The starting design was a 93-residue helical minibinder directed against a bacterial DUF3224 domain-containing protein. Its second and third helices lay across the target's β-strands.

Target sequence: MDLSHPDGTGTVTITGVTIDEAGITYNFEGPIEGYGTAYITQYWRPVDAEKSRGTMEGEARILFDDGTLAASPLRGTFRRDGTSAKLYFTDSVSNGDMNFVSWDVDFIGKNVTVKYFSLNS

Starting binder sequence: HRRRRRRRRRRRRSRSRRSSRSRRRRARRIIDKLPKFVPIFLKDFNDDDVTPEIVEDVFDMAENILDSMGLNPEEFRRFIDRLEDLLRRRKHN

Predicted starting complex, target first:
């Protein structure tokens, strides 16, 4: 699969981090091409002793400029590498879109590069 | 696999105005596309990291899509068998 030609991209920023014994809740917000402004919460649950990789479950809300709201559950994986992380997940947006999504997270800059690949277009 | 049995009872939404044939053709394309992403994210995990939680999460990623598609039980089972086969080959390579 060629991940160098996404169907759309976006940039979101980390707006919150809440840590508990089992995992970390991250909050994100920002614009995504082809959509509006995304507001995203994810819970990352590690499976290894170093807490560097595991599962992600989350929820997104996309607010379009006209006030329309779309929603999607998110399910996937994360892998941390130093000050960065990589995520892969699916979304199933209430507007009917279905995507495979790739994220590159920069924890120091608090920035995320979003790439999505349409499953149903 | 255990959580998957609970999730198989999730209600299917029957509200498409498209014909069953059109819906099934769209489902076929997604069923063909989605498994191609599995090797990509599993590259980030060593064999020891492919735990029951990761396996269940792979199925959760797929069900996040499949629940919207209205698959009949045979189509769903066939897709799940394909995912299980991909996960088995990963462990033996």
């Amino acid at each position: 699969m060629d991940l160098s030609h996404p169907d759309g991209t976006g940039t979101v920023t980390i707006t919150g981090v809440t840590i508990d014994e089992a995992g970390i809740t991250y909050n994100f917000e920002g614009p995504i091409e082809g959509y509006g402004t995304a507001y995203i919460t994810q819970y990352w649950r590690p499976v290894d002793a170093e807490k560097s990789r595991g599962t992600m479950e989350g929820e997104a809300r996309i607010l379009f400029d006209d006030g329309t709201l779309a929603a999607s559950p998110l399910r996937g994986t994360f892998r941390r590498d130093g000050t960065s992380a990589k995520l892969y997940f699916t979304d199933s947006v209430s507007n009917g879109d279905m995507n495979f999504v790739s994220w590159d997270v920069d924890f120091i800059g608090k920035n995320v590069t979003v790439k999505y690949f349409s499953l149903n277009s | 696999h255990r959580r998957r049995r609970r999730r198989r009872r999730r209600r299917r939404r029957s509200r498409s105005r498209r014909s069953s044939r059109s819906r099934r053709r769209r489902a076929r394309r997604i069923i063909d596309k989605l498994p191609k992403f599995v090797p990509i994210f599993l590259k980030d995990f060593n064999d020891d990291d492919v735990t029951p939680e990761i396996v269940e999460d792979v199925f959760d990623m797929a069900e996040n899509i499949l629940d919207s598609m209205g698959l009949n039980p045979e189509e769903f089972r066939r897709f799940i068998d394909r995912l299980e086969d991909l996960l088995r080959r990963r462990k033996h390579n």

On binder helix 2, Phe37, Ile40 and Phe41 covered a largely hydrophobic patch including target Met1, Leu3, Tyr88 and Phe100. In the following loop, Phe45 and Asp49 met target Arg53. On helix 3, Met61, Asn64 and Ile65 gathered around target Thr90. Residues belong to the binder unless marked as the target's.

All structures and effects on binding were computed, not measured. Each round was compared with the parent sequence, the best design up to that point.

## Round 1

Serine in place of Asp44, histidine in place of Glu53 and valine in place of Ile54 loosened the predicted hold on the target. Ser44 hydrogen-bonded to target Thr77 but lost the backbone bond to target Arg53, while the shorter Val54 withdrew from target Gly54. Their effects could not be separated.

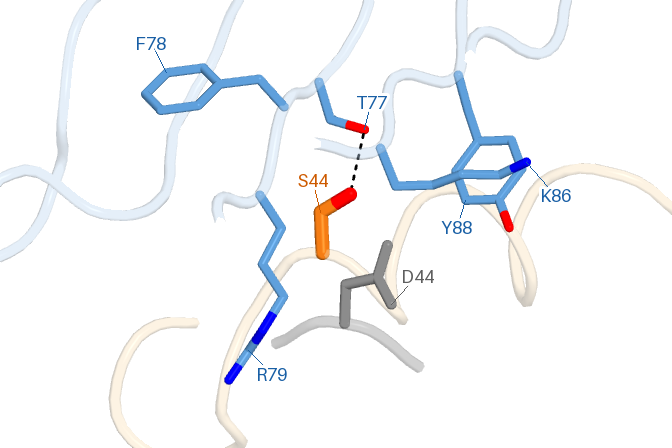
Serine (orange) in place of Asp44 (gray), with target residues including Thr77 and Arg79 (blue). Dashes in these pictures mark polar contacts in a single prediction; a bond that most other predictions lack is treated as absent in the text.

## Round 2

Tyrosine in place of both Phe37 and Phe41, with threonine in place of Ile40, was predicted to be strongly unfavorable for binding. No reliable complex emerged, possibly because hydroxyl groups were costly to bury against the target's hydrophobic patch.

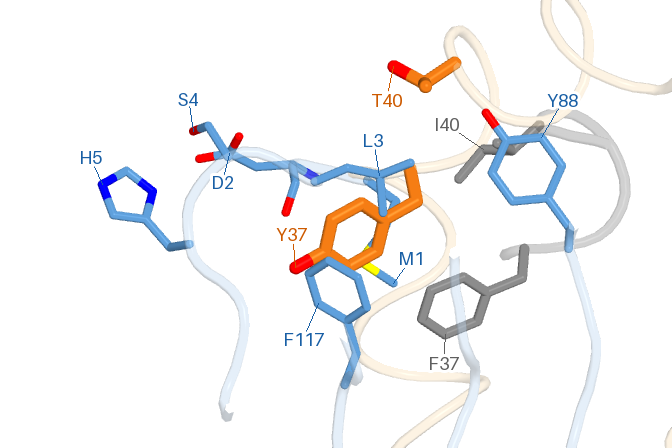
Tyrosine in place of Phe37 and threonine in place of Ile40, overlaid on the earlier pose near target Met1, Leu3 and Tyr88.

## Round 3

The variant with arginine in place of Glu53 was modelled as a much weaker binder, with no dependable placement. Glu53 had only grazed target Val47 and Thr55, so lost packing hardly explained this; the charge reversal may have mattered.

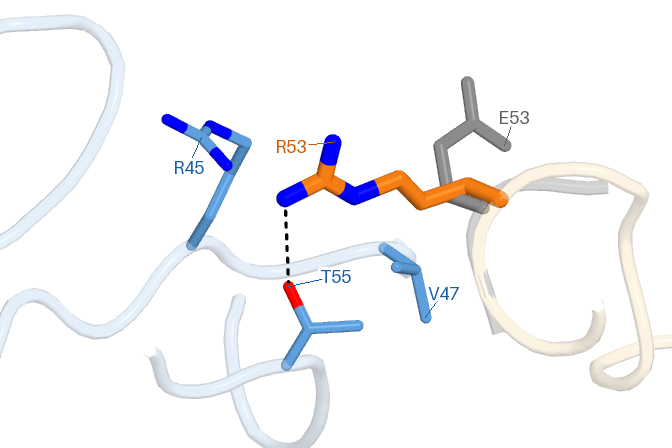
Arginine in place of Glu53, near target Arg45, Val47 and Thr55.

## Round 4

When methionine in place of Asp57 was modelled, the complex was stabilized. Aspartate on helix 3 had touched only target Thr55, whereas methionine also reached target Glu57, Arg75 and Gly76. A flexible, uncharged chain probably fitted these strands better. The change was carried forward.

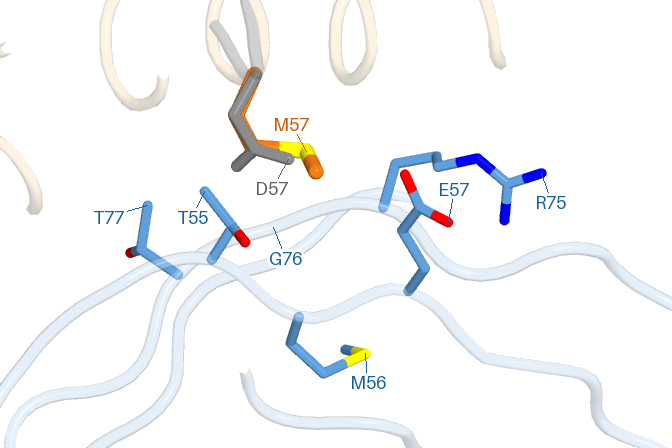
Methionine in place of Asp57, near target Thr55, Glu57 and Arg75.

## Round 5

For phenylalanine in place of Arg13 and glutamate in place of both Phe41 and Asp49, the prediction was much worse binding. The binder could not be placed reliably. Charge beside target Tyr88, or a disturbed salt bridge to target Arg53, could have contributed.

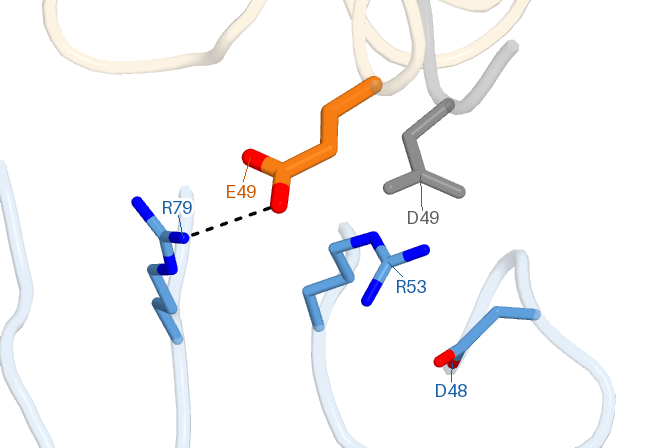
Glutamate in place of Asp49, near target Asp48, Arg53 and Arg79.

## Round 6

Our calculations indicated that glutamate in place of Phe41, alone, strongly disfavored complex formation. Glutamate still touched target Thr77 and Tyr88 and added a hydrogen bond to the former, which apparently could not repay burying a charge where a nonpolar ring had been.

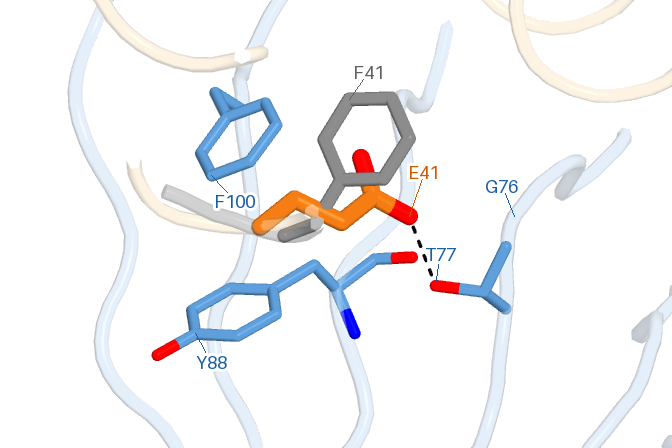
Glutamate in place of Phe41, near target Thr77, Tyr88 and Phe100.

## Round 7

Valine in place of Ile30, alanine in place of Phe45 and glutamine in place of Ile65 left the computed hold looser. Val30 and Gln65 gained hydrogen bonds to the target backbone, but alanine gave up the ring's packing against target Arg53, Gly54 and Thr77, perhaps outweighing them.

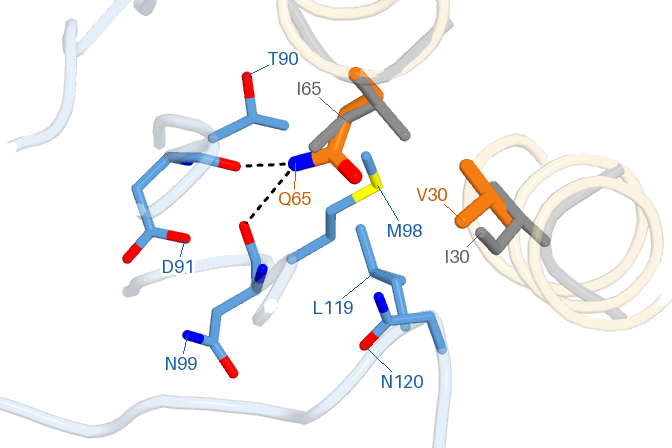
Glutamine in place of Ile65 and valine in place of Ile30, near target Thr90, Met98 and Leu119.

## Round 8

Leucine in place of Phe37 was predicted to be favorable for binding, and it joined Met57 in the parent sequence. Leucine retained target Met1 and Phe100 but released target Leu3, Phe117 and Leu119, while Lys43 gained a hydrogen bond to target Tyr88. The smaller side chain may have let helix 2 settle better.

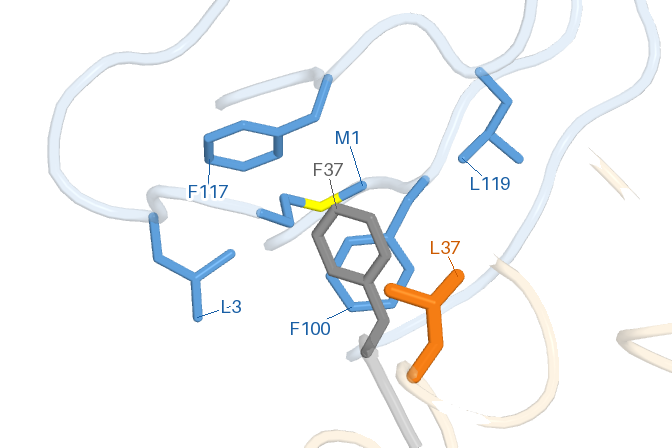
Leucine in place of Phe37, near target Met1, Leu3 and Phe100.

## Round 9

The variant with leucine in place of both Arg10 and Ile40, plus arginine in place of Glu53, appeared a weaker binder when modelled. Position 10 stayed off the interface. Leu40 lost target Tyr88 and Phe100, and the new arginine bonded to the target backbone but approached positively charged target Arg45. Either could have hurt.

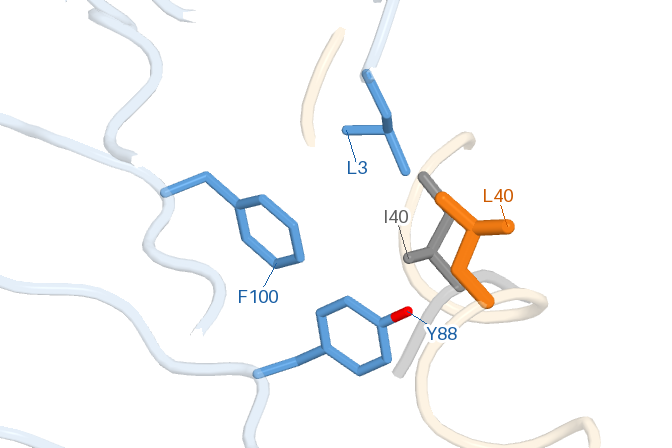
Leucine in place of Ile40, near target Leu3, Tyr88 and Phe100.

## Round 10

When phenylalanine in place of Arg13 was modelled alone, the complex was essentially unaffected. Neither side chain at this helix 1 position engaged the target consistently, and the change was not kept.

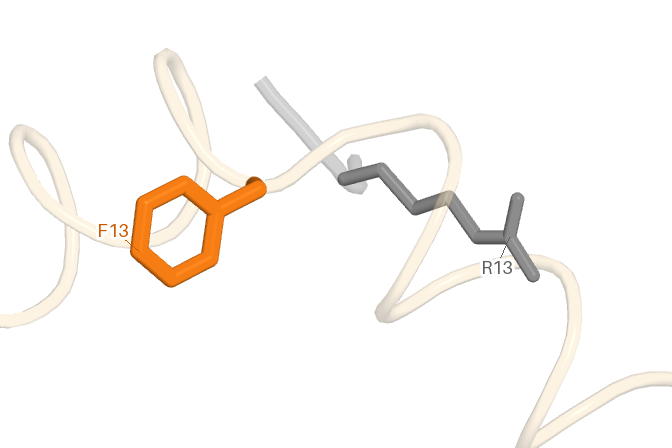
Phenylalanine in place of Arg13, with the old binder overlaid on the new pose and no target residue nearby.

## Round 11

For phenylalanine in place of Met57, the prediction was much worse binding. The ring retained target Thr55, Arg75 and Gly76 but traded target Glu57 for target Met56, and Asp44 lost its backbone bond to target Arg53. Rigid bulk may have shifted the binder.

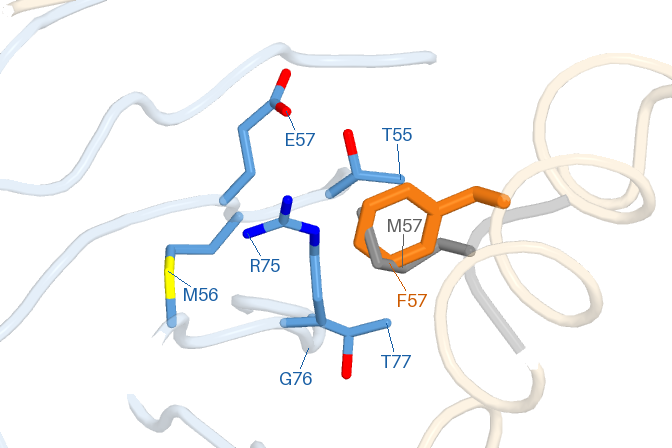
Phenylalanine in place of Met57, near target Thr55, Met56 and Arg75.

## Round 12

Calculations indicated that leucine in place of Ile30, glutamine in place of Asp44 and methionine in place of Phe45 together disfavored complex formation. Methionine preserved the ring's partners, but Leu30 lost target Asn120, and Gln44 bonded to target Thr77 and Arg79 instead of target Arg53. No single cause was isolated.

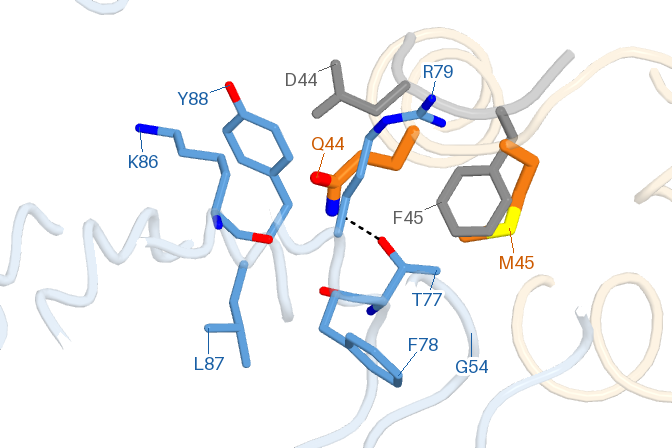
Glutamine in place of Asp44 and methionine in place of Phe45, near target Gly54, Thr77 and Arg79.

## Round 13

Lysine in place of both Ile30 and Asp44, with alanine in place of Ile54, left the predicted hold far looser. No trustworthy arrangement was found. Positive charge near target Leu119 and Arg79, and less packing against target Val47, were plausible liabilities.

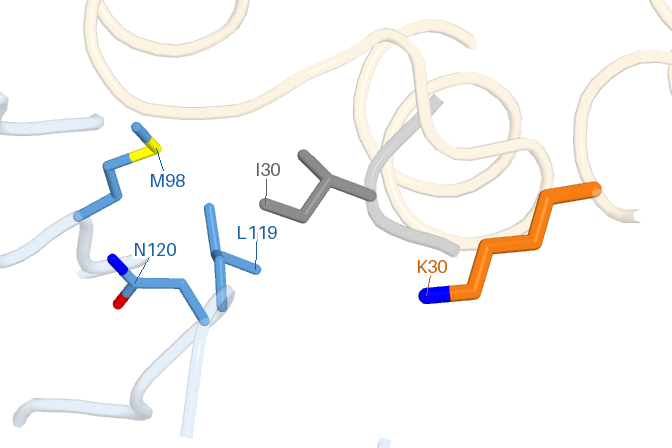
Lysine in place of Ile30, overlaid on the earlier pose near target Met98, Leu119 and Asn120.

## Round 14

Tryptophan in place of Asp49 was computed to be unfavorable for binding. It rested against target Asp48 and Arg53, removing a like-charge pairing with the first but also the salt bridge to the second. The bridge was apparently worth more.

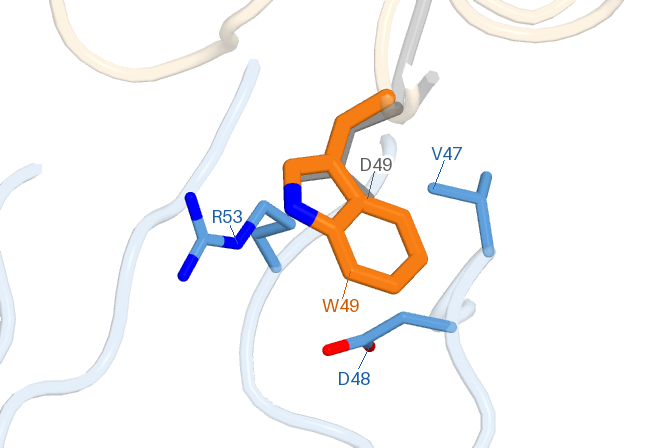
Tryptophan in place of Asp49, near target Val47, Asp48 and Arg53.

## Round 15

The variant with isoleucine in place of Phe45 was modelled as a weaker binder. This loop position lost its packing against target Arg53, Gly54 and Thr77, suggesting that hydrophobicity without reach was insufficient.

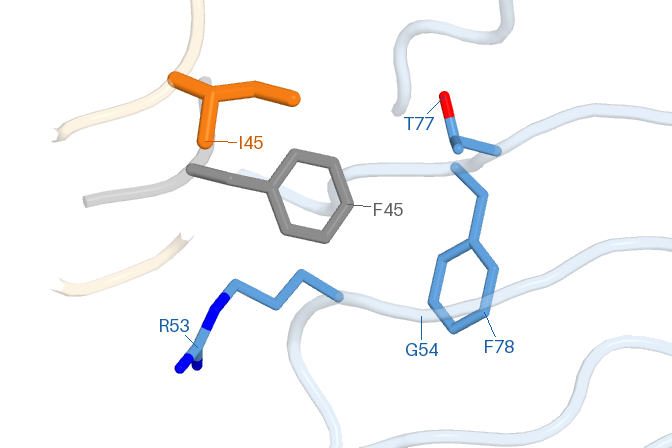
Isoleucine in place of Phe45, near target Arg53, Gly54 and Thr77.

## Round 16

When phenylalanine in place of Ile30, isoleucine in place of Met57 and tyrosine in place of Met69 were modelled, the complex was greatly destabilized. Phe30 lost target Asn120, and Ser68 its hydrogen bond to target Ser92. Positions 57 and 69 kept their partners, so contacts poorly explained so large a drop.

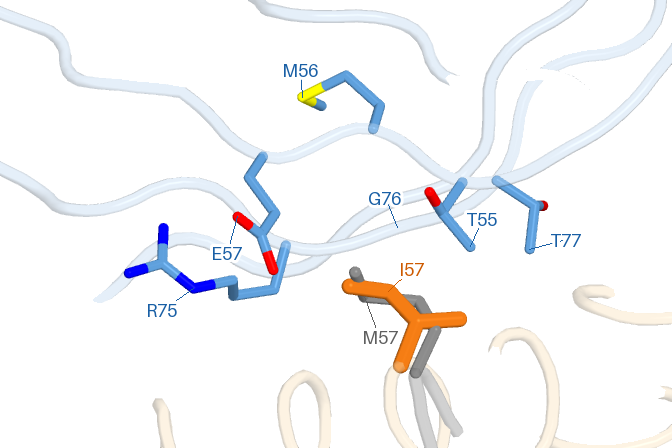
Isoleucine in place of Met57, near target Thr55, Glu57 and Arg75.

## Round 17

For serine in place of Asp60, the prediction was essentially unchanged binding. Serine still touched target Arg75, and removing the negative charge near target Glu57 brought no evident benefit. Asp60 was retained.

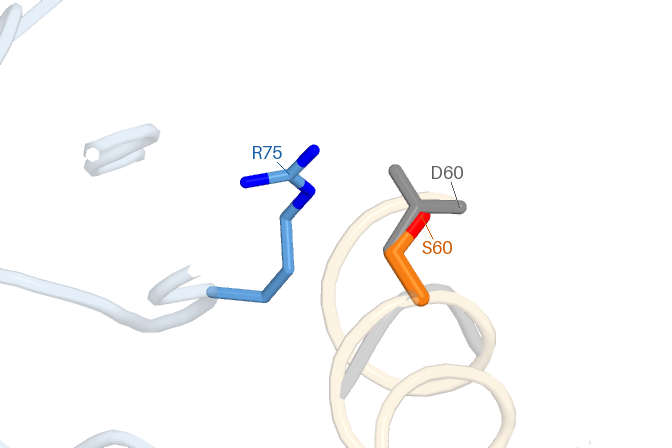
Serine in place of Asp60, near target Arg75.

## Round 18

Our calculations indicated that serine in place of Asp44, alone, strongly disfavored complex formation. Hydrogen bonds to target Thr77 and Arg79 replaced the backbone bond to target Arg53, and Lys43 released target Tyr88. Aspartate's charge and geometry may have better suited this helix end between the target's arginines.

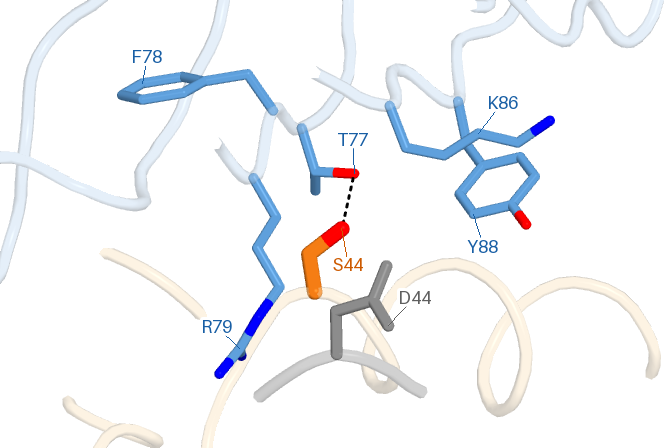
Serine in place of Asp44, near target Thr77, Arg79 and Tyr88.

## Round 19

Leucine in place of both Arg26 and Phe41, with glutamate in place of Met69, tightened the predicted hold, and all three were kept. On helix 2, Leu26 gained packing against target Met98, which position 69 vacated, while Arg29 took over Arg26's hydrogen bond to the backbone of target Asn120. Leu41 lost target Phe100 but lay against target Thr77 and Tyr88. No change could be credited individually.

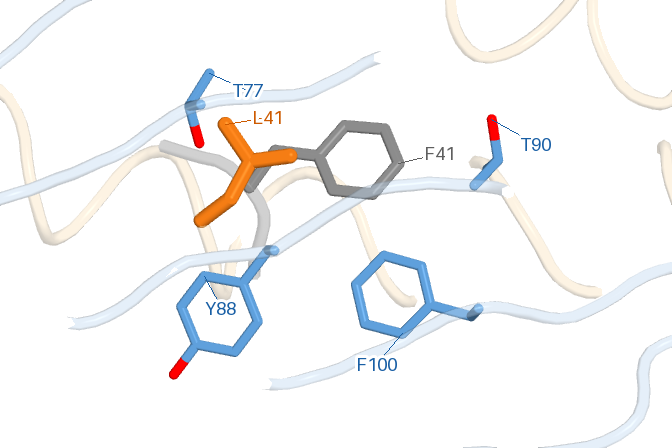
Leucine in place of Phe41, near target Thr77, Tyr88 and Phe100.

## The final design and the target's preferences

The round 19 design was best overall, with predicted binding far better than at the start. It carried Leu26, Leu37, Leu41, Met57 and Glu69.

Final sequence: HRRRRRRRRRRRRSRSRRSSRSRRRLARRIIDKLPKLVPILLKDFNDDDVTPEIVEMVFDMAENILDSEGLNPEEFRRFIDRLEDLLRRRKHN

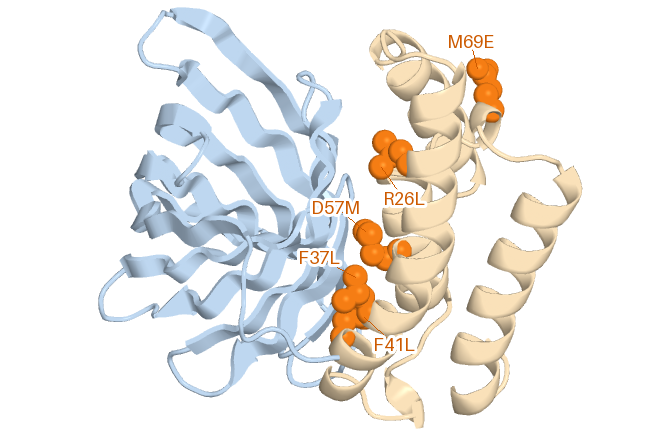
The final complex, with the target pale blue, the binder pale orange and side chains differing from the start as orange spheres.

The predictions favored nonpolar side chains on helix 2 against the target's hydrophobic patch: Leu37, Ile40, and leucine or phenylalanine at 41. Around target Arg53, they favored Asp44, the long reach of Phe45 and a salt bridge from Asp49. On helix 3, they preferred flexible methionine at 57. Met61, Asn64 and Ile65 maintained the contacts around target Thr90, although none was varied alone.

The predictions argued against negative charge at 41, serine at 44, shorter side chains at 45, tryptophan at 49, arginine at 53 and phenylalanine at 57. Added hydrogen bonds repeatedly failed to rescue variants that disturbed these positions.